# Shaping a nanobody against Arp2/3 complex subunit 5

Our target is actin-related protein 2/3 complex subunit 5, from Basidiomycota: MDNFRKIDIDQYDEDAITNEELVEPYPKSAEDALVEAKAKSTEVRTLIGRGDTAGALSLVLSDYPYGPEVEDAKHVTLQSLLEIVNSTKSSDISNAVKSISIDQRDALMKYLYKGLELGGEREGINCAVLLGWHERLTEVAGTGCIVRVLSDRRRV

Our starting binder is a nanobody of 125 residues: QVQLVESGGGSVQAGGSLRLSCAASGYTHNLPIMGWFRQAPGKEREGVAALLRVSGRTYYADSVKGRFTVSLDNAKNTVYLQMNSLKPEDTALYYCAASRRFNPRYVFKPNSYYWGQGTQVTVSA

Computed backbone of the complex, before any changes:
Amino acid sequence: MDNFRKIDIDQYDEDAITNEELVEPYPKSAEDALVEAKAKSTEVRTLIGRGDTAGALSLVLSDYPYGPEVEDAKHVTLQSLLEIVNSTKSSDISNAVKSISIDQRDALMKYLYKGLELGGEREGINCAVLLGWHERLTEVAGTGCIVRVLSDRRRV
Amino acid sequence: QVQLVESGGGSVQAGGSLRLSCAASGYTHNLPIMGWFRQAPGKEREGVAALLRVSGRTYYADSVKGRFTVSLDNAKNTVYLQMNSLKPEDTALYYCAASRRFNPRYVFKPNSYYWGQGTQVTVSA
């Protein structure tokens, strides 16, 4: 019995399995991902100017870049997300979150955690704003969202 | 699941007009692009018109610009293609399409995850 599981574990060797091997690779080149992220950033600013938070979130959170090969696109996307959350009145957060899909709520939660992580390292990130969004998102999406995000290997 | 159902195809003489409709149902919130492609016999499917749902920004193939107009009714989740000044070259099977990707360089590359069944448009001389 011991041989059954221990041999399989030894043969698997966790060094041979990476996060990317457990998740479908992000399917775009770094250059194409950056072009898309910049195009979305432009549209996000237009949508913010109209007060359309849900539209801006829906756009930036659709087909978002992840993984180690697309760092520039990830940076542009995070900045767009931060622009949305910093520009949104607290009273509008719940409606914006209710207006996006379950998958987009999970993506938003990943970005909130990323922003909170960076807020301990960088000036210019308002963690109080991010925590306010986290609270409202948790109320709408439930704790299952948090569990899915904490186990999601697609790094933003 | 997303379902796209086209209607409004038919036969018309050159110079005429038709209006295609595509009703979308199911989970469409993650589909920023909706639009129209067409395929003439013996040719590859090509992009015609597309719309970014959240902003209303539109895109047109050069061959239809000024003659075709794409629009969206958000309340009915329905995209329309108004086709004016039709030419025999516009004869094709027209497909509604939706995509979760937005890249302006590739809006007419068929990277859609969802297609309708198509509706025939025939323009006689």
């Amino acid at each position: 019995m011991d041989n059954f599981r221990k041999i399989d574990i030894d043969q698997y060797d966790e060094d041979a399995i990476t996060n990317e091997e457990l998740v479908e690779p992000y399917p775009k080149s770094a250059e194409d991902a950056l072009v898309e992220a910049k195009a979305k950033s432009t549209e996000v600013r237009t949508l913010i100017g109209r007060g359309d938070t849900a539209g801006a979130l829906s756009l930036v959170l659709s087909d978002y870049p992840y993984g180690p090969e697309v760092e520039d696109a990830k940076h542009v996307t995070l900045q767009s997300l931060l622009e949305i959350v910093n520009s949104t009145k607290s009273s509008d957060i719940s409606n914006a979150v209710k207006s996006i899909s379950i998958d987009q709520r999970d993506a938003l939660m990943k970005y909130l955690y990323k922003g909170l992580e960076l807020g301990g390292e960088r000036e210019g990130i308002n963690c109080a704003v991010l925590l306010g969004w986290h609270e409202r998102l948790t109320e709408v999406a439930g704790t299952g969202c948090i569990v899915r995000v904490l186990s999601d290997r697609r790094r933003v | 699941q997303v379902q796209l159902v086209e209607s409004g195809g038919g036969s018309v003489q050159a110079g005429g007009s038709l209006r295609l409709s595509c009703a979308a149902s199911g989970y469409t919130h993650n589909l920023p692009i909706m639009g129209w492609f067409r395929q003439a016999p013996g040719k590859e499917r090509e992009g015609v018109a597309a719309l970014l749902r959240v902003s209303g920004r539109t895109y047109y193939a050069d061959s239809v610009k000024g003659r075709f107009t794409v629009s969206l009714d958000n309340a009915k989740n329905t995209v329309y293609l108004q086709m004016n000044s039709l030419k025999p070259e516009d004869t094709a099977l027209y497909y509604c399409a939706a995509s979760r990707r937005f890249n302006p360089r590739y809006v007419f590359k068929p990277n859609s995850y969802y297609w309708g069944q198509g509706t025939q448009v025939t323009v006689s001389a």

Residues are numbered sequentially along each chain, not by an antibody scheme. Nothing here is measured; every structure and every effect on binding is predicted.

The site is mostly helical. The target's Ala39, Lys40, Glu43 and Leu59 form a patch that meets Phe102 in the binder's CDR3. Beside it, CDR2 rests Val54 on the target's Leu47, Gly55 and Leu59, and offers Ser55 and Arg57 to Glu43. CDR3 also reaches the target's acidic Asp32, Glu36 and Asp63, while CDR1 touches its Ser58, Ser101 and Gln104.

## Phe102His

We change the binder by Phe102His, and the predicted outcome for binding is a steep decline. Phenylalanine lies against the target's Ala39, Lys40, Glu43 and Leu59; with histidine, no reliable pose emerges. Lysine and glutamate have hydrocarbon stems, so this patch is probably greasier than it sounds, and ill suited to a smaller, polar ring.

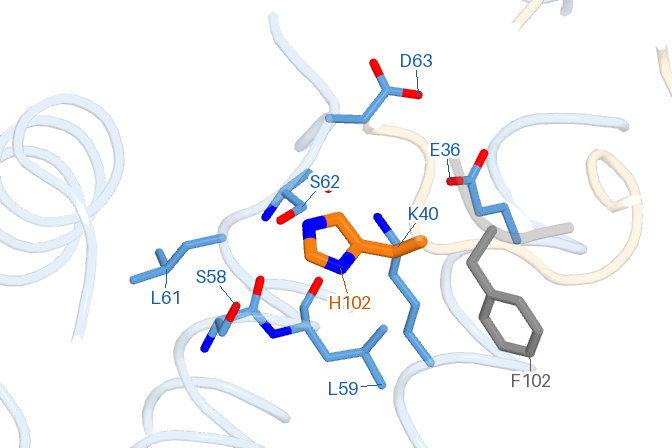
Phe102His is overlaid on the earlier pose near target Lys40 and Leu59, with the old side chain gray, the new one orange and the target's residues blue. Only one of the repeated predictions is pictured each time, with dashes for its possible hydrogen bonds; the text goes by what most predictions agree on, which may be fewer bonds.

## Leu52Ile and Arg100Gln

The model suggests that Leu52Ile with Arg100Gln leaves affinity higher than before, so both carry forward. In CDR2, isoleucine only grazes the target's Glu43, where leucine packed. In CDR3, arginine brushed the target's Ser62 and Asp63, and glutamine brushes just Asp63.

Elsewhere, the binder's Arg101 takes over from Arg105 in a salt bridge to target Asp32, and backbone hydrogen bonds from binder His29 and Phe102 disappear. We cannot credit either mutation alone.

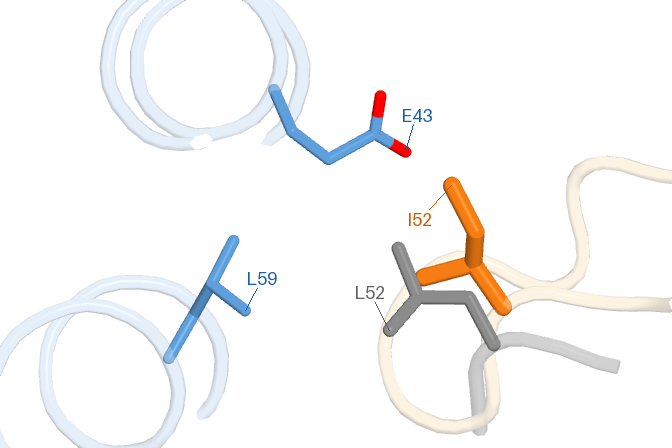
Leu52Ile appears beside target Glu43 and Leu59.

## Gln100Gly

Here we examine Gln100Gly, and predicted binding is diminished. Both residues merely skim the target's Asp63, so contacts don't explain the drop. Perhaps glycine leaves CDR3 too flexible. We keep glutamine.

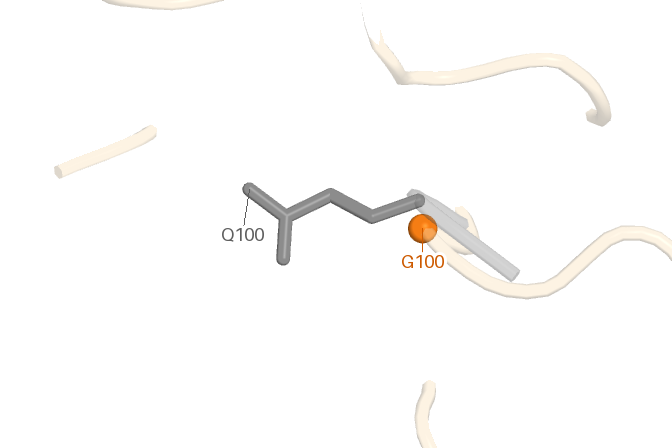
Gln100Gly is shown with no target residue near enough to draw.

## Phe102Trp

Here's the takeaway for Phe102Trp: modelled binding deteriorates sharply. Phenylalanine's fit against the target's Leu59 patch gives way to an uncertain placement of the whole binder. Tryptophan is aromatic too, but its double ring is probably too large.

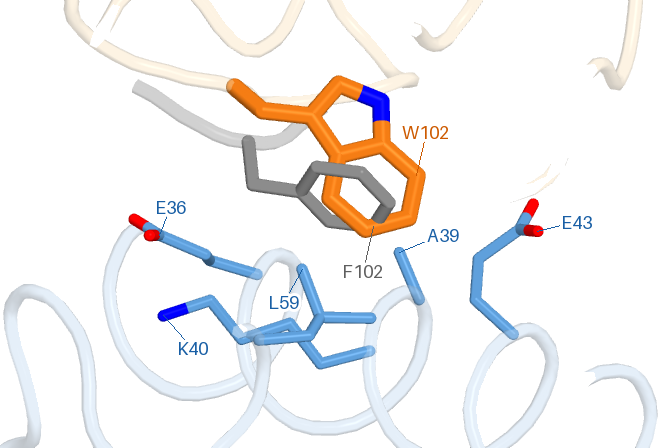
Phe102Trp sits among target Ala39, Lys40, Glu43 and Leu59.

## Pro32Leu

When Pro32Leu is introduced into the running best, predicted binding is improved, and we keep it. This CDR1 proline hardly reached the target's Leu59, whereas leucine settles against both Leu59 and Ser62. The longer nonpolar side chain seems to extend the hydrophobic contact that the binder's Val54 and Phe102 already make.

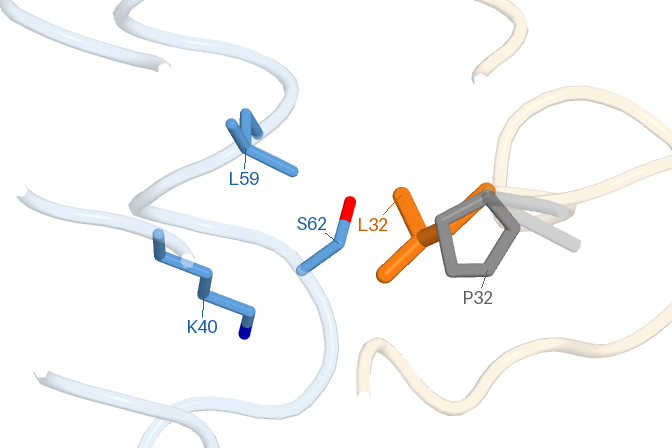
Pro32Leu is drawn with target Lys40, Leu59 and Ser62.

## His29Asn, Tyr106Leu and Pro110Leu

Within the binder, His29Asn, Tyr106Leu and Pro110Leu together increase computed affinity, and all three stay. Position 29 in CDR1 gives up its contact with target Ser101, and binder Asn103 stops packing against target Glu36. In CDR3, positions 106 and 110 have no lasting target contact just before or after the change. The contacts leave this gain unexplained.

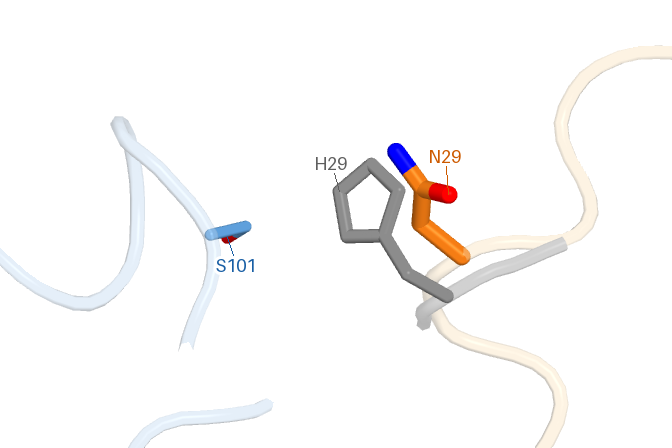
His29Asn appears next to target Ser101.

## Leu32Glu and Val54His

We now make Leu32Glu and Val54His, and the expected result is a large decline in binding. Both original side chains lean on the target's Leu59, and the variant has no dependable pose. A charge and a polar ring probably make poor partners for leucine, though we can't separate their effects.

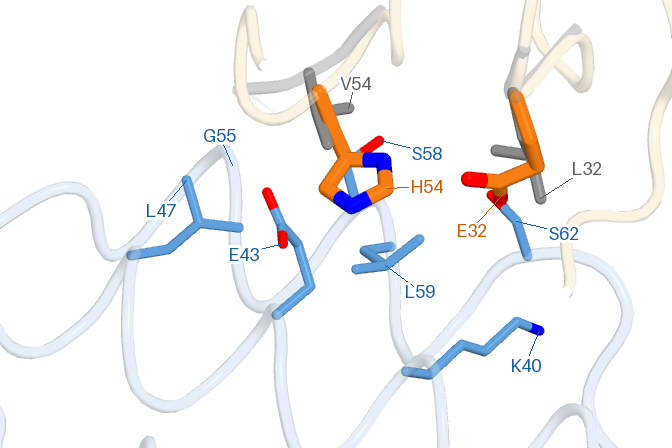
Leu32Glu and Val54His are overlaid on the earlier pose near target Gly55, Leu59 and Ser62.

## Asn30Gln and Arg101Tyr

The model puts affinity far lower after Asn30Gln and Arg101Tyr, with no trustworthy pose. The binder's Asn30 only grazed target Ser62 and Gln104. Its Arg101, despite lying near the target's positive Lys28, formed salt bridges with Asp32 and Glu36. Neutral tyrosine cannot replace those, which is the likelier cause.

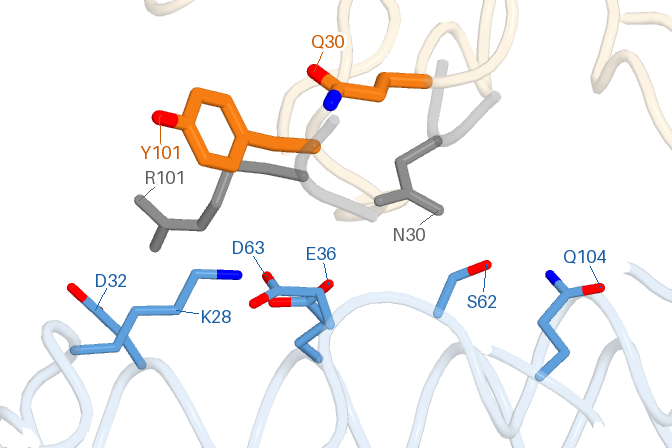
Asn30Gln and Arg101Tyr are shown with target Lys28, Asp32, Glu36 and Gln104.

## Asn103Gln and Pro104Leu

Consider Asn103Gln with Pro104Leu: predicted binding is greatly diminished. These CDR3 positions touch the target only lightly before and after, but the pose shifts. Binder Arg101 trades its salt bridge with target Asp32 for one with Asp63. The original pair may help hold the loop's shape, since proline restricts the backbone.

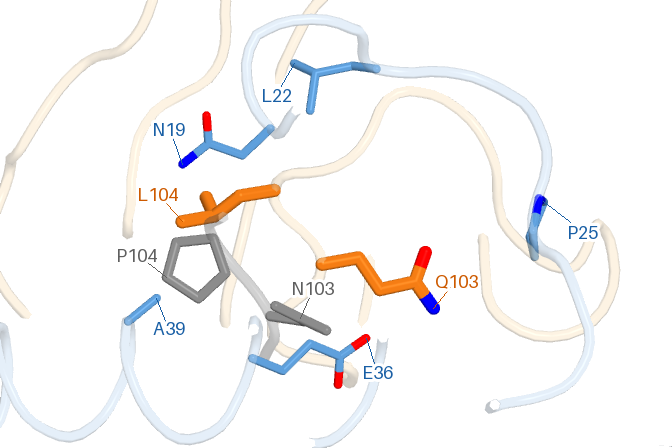
Asn103Gln and Pro104Leu appear near target Glu36 and Ala39, with the old binder overlaid on the new pose.

## Ser55Asp and Gln100Glu

The takeaway for Ser55Asp with Gln100Glu is that computed binding deteriorates badly, leaving no convincing pose. Binder Ser55 had a hydrogen bond to target Glu43 and a backbone one to Arg50, while Gln100 skimmed target Asp63. Each mutation puts a negative charge near an acidic residue, so repulsion is a reasonable inference.

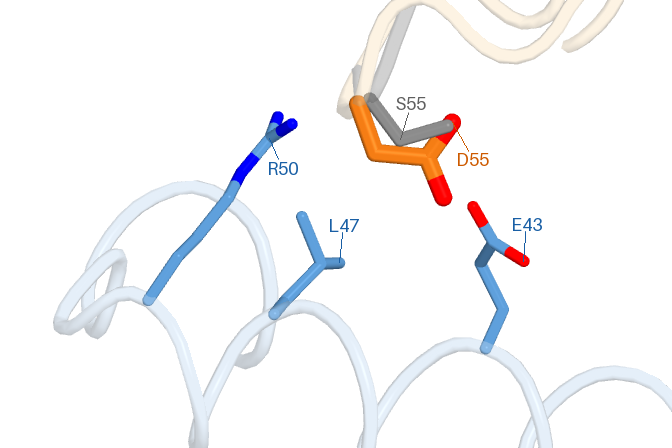
Ser55Asp is overlaid on the earlier pose beside target Glu43, Leu47 and Arg50.

## Asn30Asp and Phe102Leu

When Asn30Asp and Phe102Leu enter the running best, predicted binding is much weakened. Position 30 loses its faint contacts. Leucine at 102 still meets the target's Ala39 and Lys40, but no longer Glu43 or Leu59, and binder Leu32 and Ser55 also lose some packing. New contacts elsewhere evidently don't compensate. It may take a flat ring to span this patch.

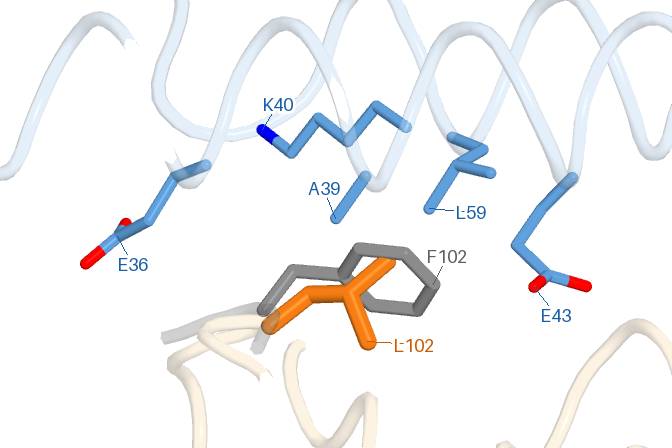
Phe102Leu is drawn with target Ala39, Lys40, Glu43 and Leu59.

## Gln100Arg and Phe102Glu

Within the binder, Gln100Arg with Phe102Glu sharply decreases expected affinity, and the complex cannot be placed reliably. Glutamine had little contact to lose, whereas phenylalanine covered the target's Leu59 patch. A carboxylate there, next to target Glu43, is the main suspect, so we learn little about the arginine.

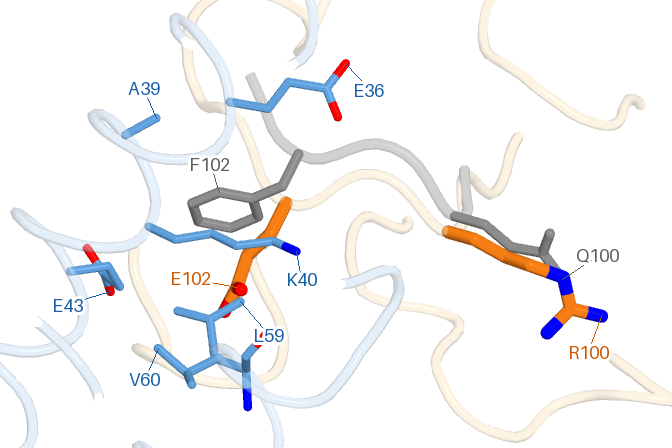
Gln100Arg and Phe102Glu are overlaid on the earlier pose near target Glu36, Glu43 and Leu59.

## Val54Arg

Our next change is Val54Arg, and the predicted outcome is a severe decline in binding. Valine rested on the target's Leu59; arginine yields no settled pose. This spot appears to suit a compact nonpolar group rather than a long, charged one.

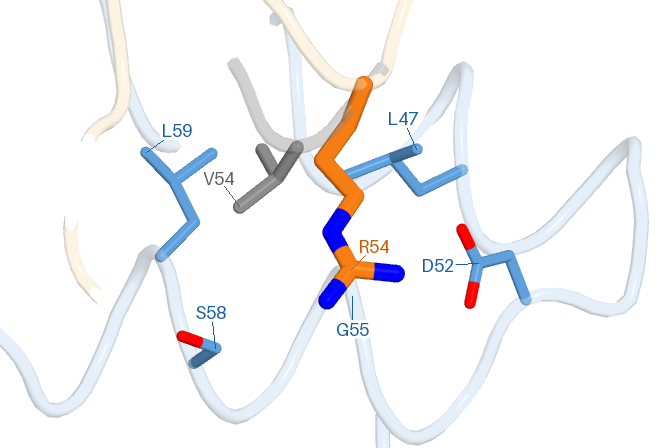
Val54Arg appears with target Leu47, Asp52, Gly55 and Leu59.

## Phe102Tyr

The model suggests that Phe102Tyr leaves affinity much lower. Tyrosine meets the same target residues as phenylalanine, although binder Ser55 stops packing against target Glu43. That hardly explains so large a drop. Possibly the added hydroxyl crowds the site or is buried without a partner.

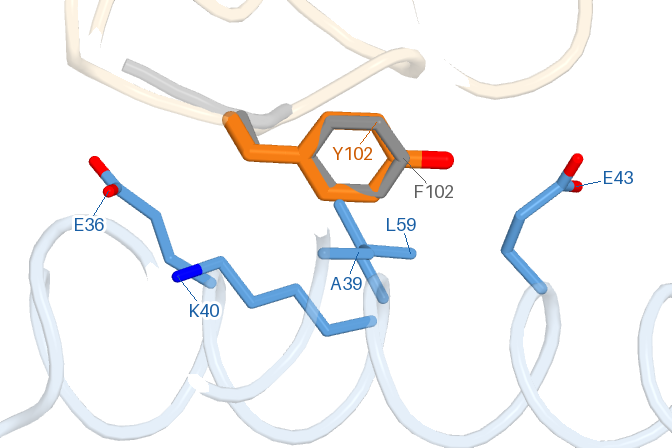
Phe102Tyr lies among target Ala39, Lys40, Glu43 and Leu59.

## Arg105Ala

Here we look at Arg105Ala, and modelled binding is enhanced, giving a new running best. By now this CDR3 arginine has no persistent target contact, and neither does alanine, so contacts offer no explanation. Removing a long, charged side chain may help the loop indirectly.

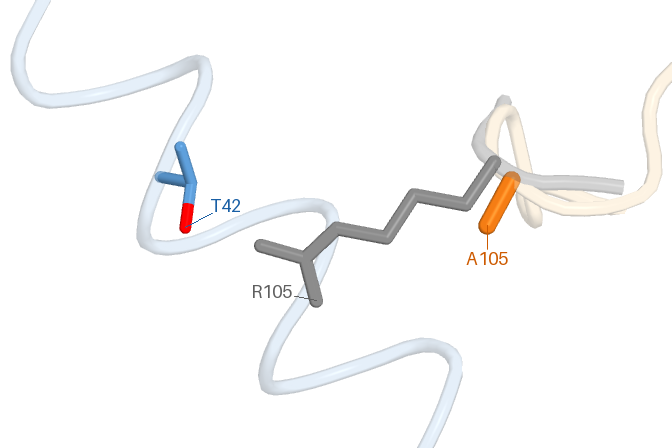
Arg105Ala is shown near target Thr42.

## Asn30Leu, Val54Phe and Phe102His

Here's the takeaway for Asn30Leu, Val54Phe and Phe102His: predicted binding deteriorates steeply, with no credible pose. Binder Asn30 only brushed target Ser62, but Val54 and Phe102 both pressed against target Leu59. Histidine at 102 was already damaging alone, so we can't judge the other mutations separately.

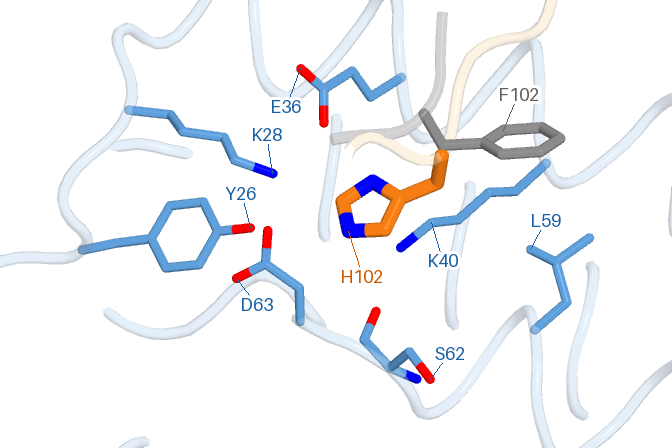
Phe102His is overlaid on the earlier pose near target Glu36, Lys40 and Leu59.

## Ser99Thr and Gln100Arg

When Ser99Thr and Gln100Arg go into the running best, computed binding is improved, and both are kept. Neither serine nor threonine at 99 holds a target contact. Arginine at 100 forms a salt bridge with target Asp63, which glutamine only grazed.

That bridge plausibly contributes. Notice, though, that the starting design had this arginine without it, so threonine or the earlier mutations may help position the side chain.

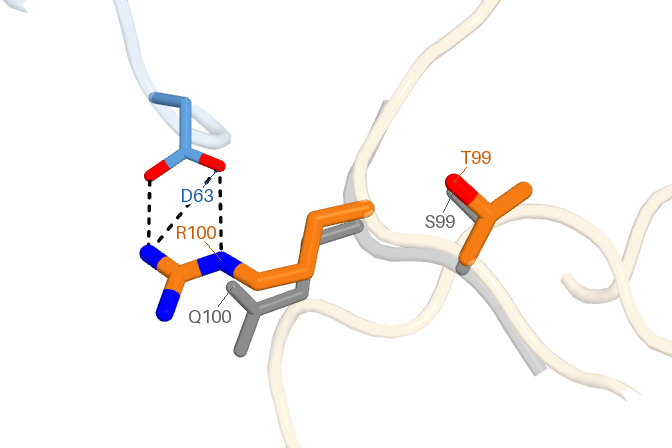
Ser99Thr and Gln100Arg are drawn with target Asp63.

## Asn30Pro, Arg101Leu and Phe102Arg

Within the binder, Asn30Pro, Arg101Leu and Phe102Arg greatly decrease predicted affinity, and no firm pose remains. In the running best, Asn30 hydrogen-bonds to target Asp63, Arg101 pairs with target Asp32 and Glu36, and Phe102 covers the Leu59 patch. Each mutation removes the chemistry behind its contact, so all may contribute.

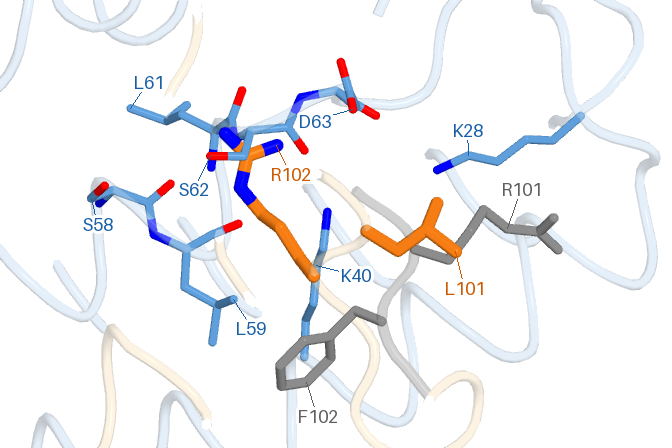
Arg101Leu and Phe102Arg are overlaid on the earlier pose near target Lys28, Lys40 and Leu59.

## The overall best and what this target wants

The overall best carries His29Asn, Pro32Leu, Leu52Ile, Ser99Thr, Arg105Ala, Tyr106Leu and Pro110Leu, with position 100 back at arginine. Its interface is modelled with confidence, and it is predicted to bind far better than the start.

Here is its sequence: QVQLVESGGGSVQAGGSLRLSCAASGYTNNLLIMGWFRQAPGKEREGVAALIRVSGRTYYADSVKGRFTVSLDNAKNTVYLQMNSLKPEDTALYYCAATRRFNPALVFKLNSYYWGQGTQVTVSA

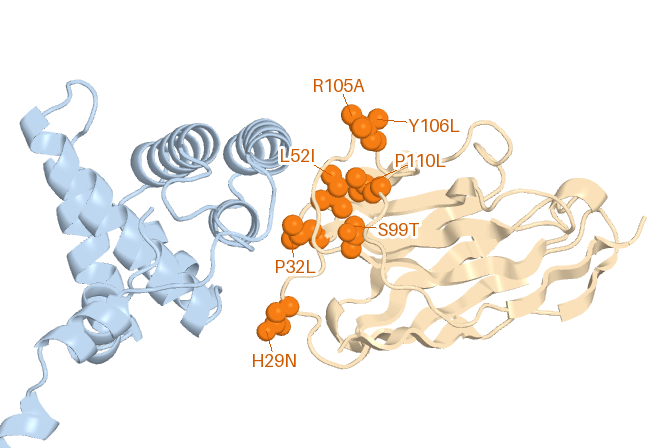
The whole final complex shows the target in pale blue and the binder in pale orange, with side chains that differ from the start as orange spheres.

The predictions favor a closely fitted nonpolar cluster around the target's Leu59, with phenylalanine at binder position 102, compact valine at 54 and leucine at 32. Around it, they favor partners for the target's acids: binder Ser55 and Arg57 for Glu43, Arg101 for Asp32 and Glu36, and Asn30 and Arg100 for Asp63. The binder's Ile52 adds packing against Glu43, while its position 105 needs only alanine.

They disfavor histidine, tryptophan and even tyrosine at binder position 102, as well as arginine at 54 and glycine at 100. Less certainly, because these mutations come in combinations, they argue against acidic side chains at 32, 55 and 100, against removing the charge at 101, and against disturbing the binder's Asn103 and Pro104.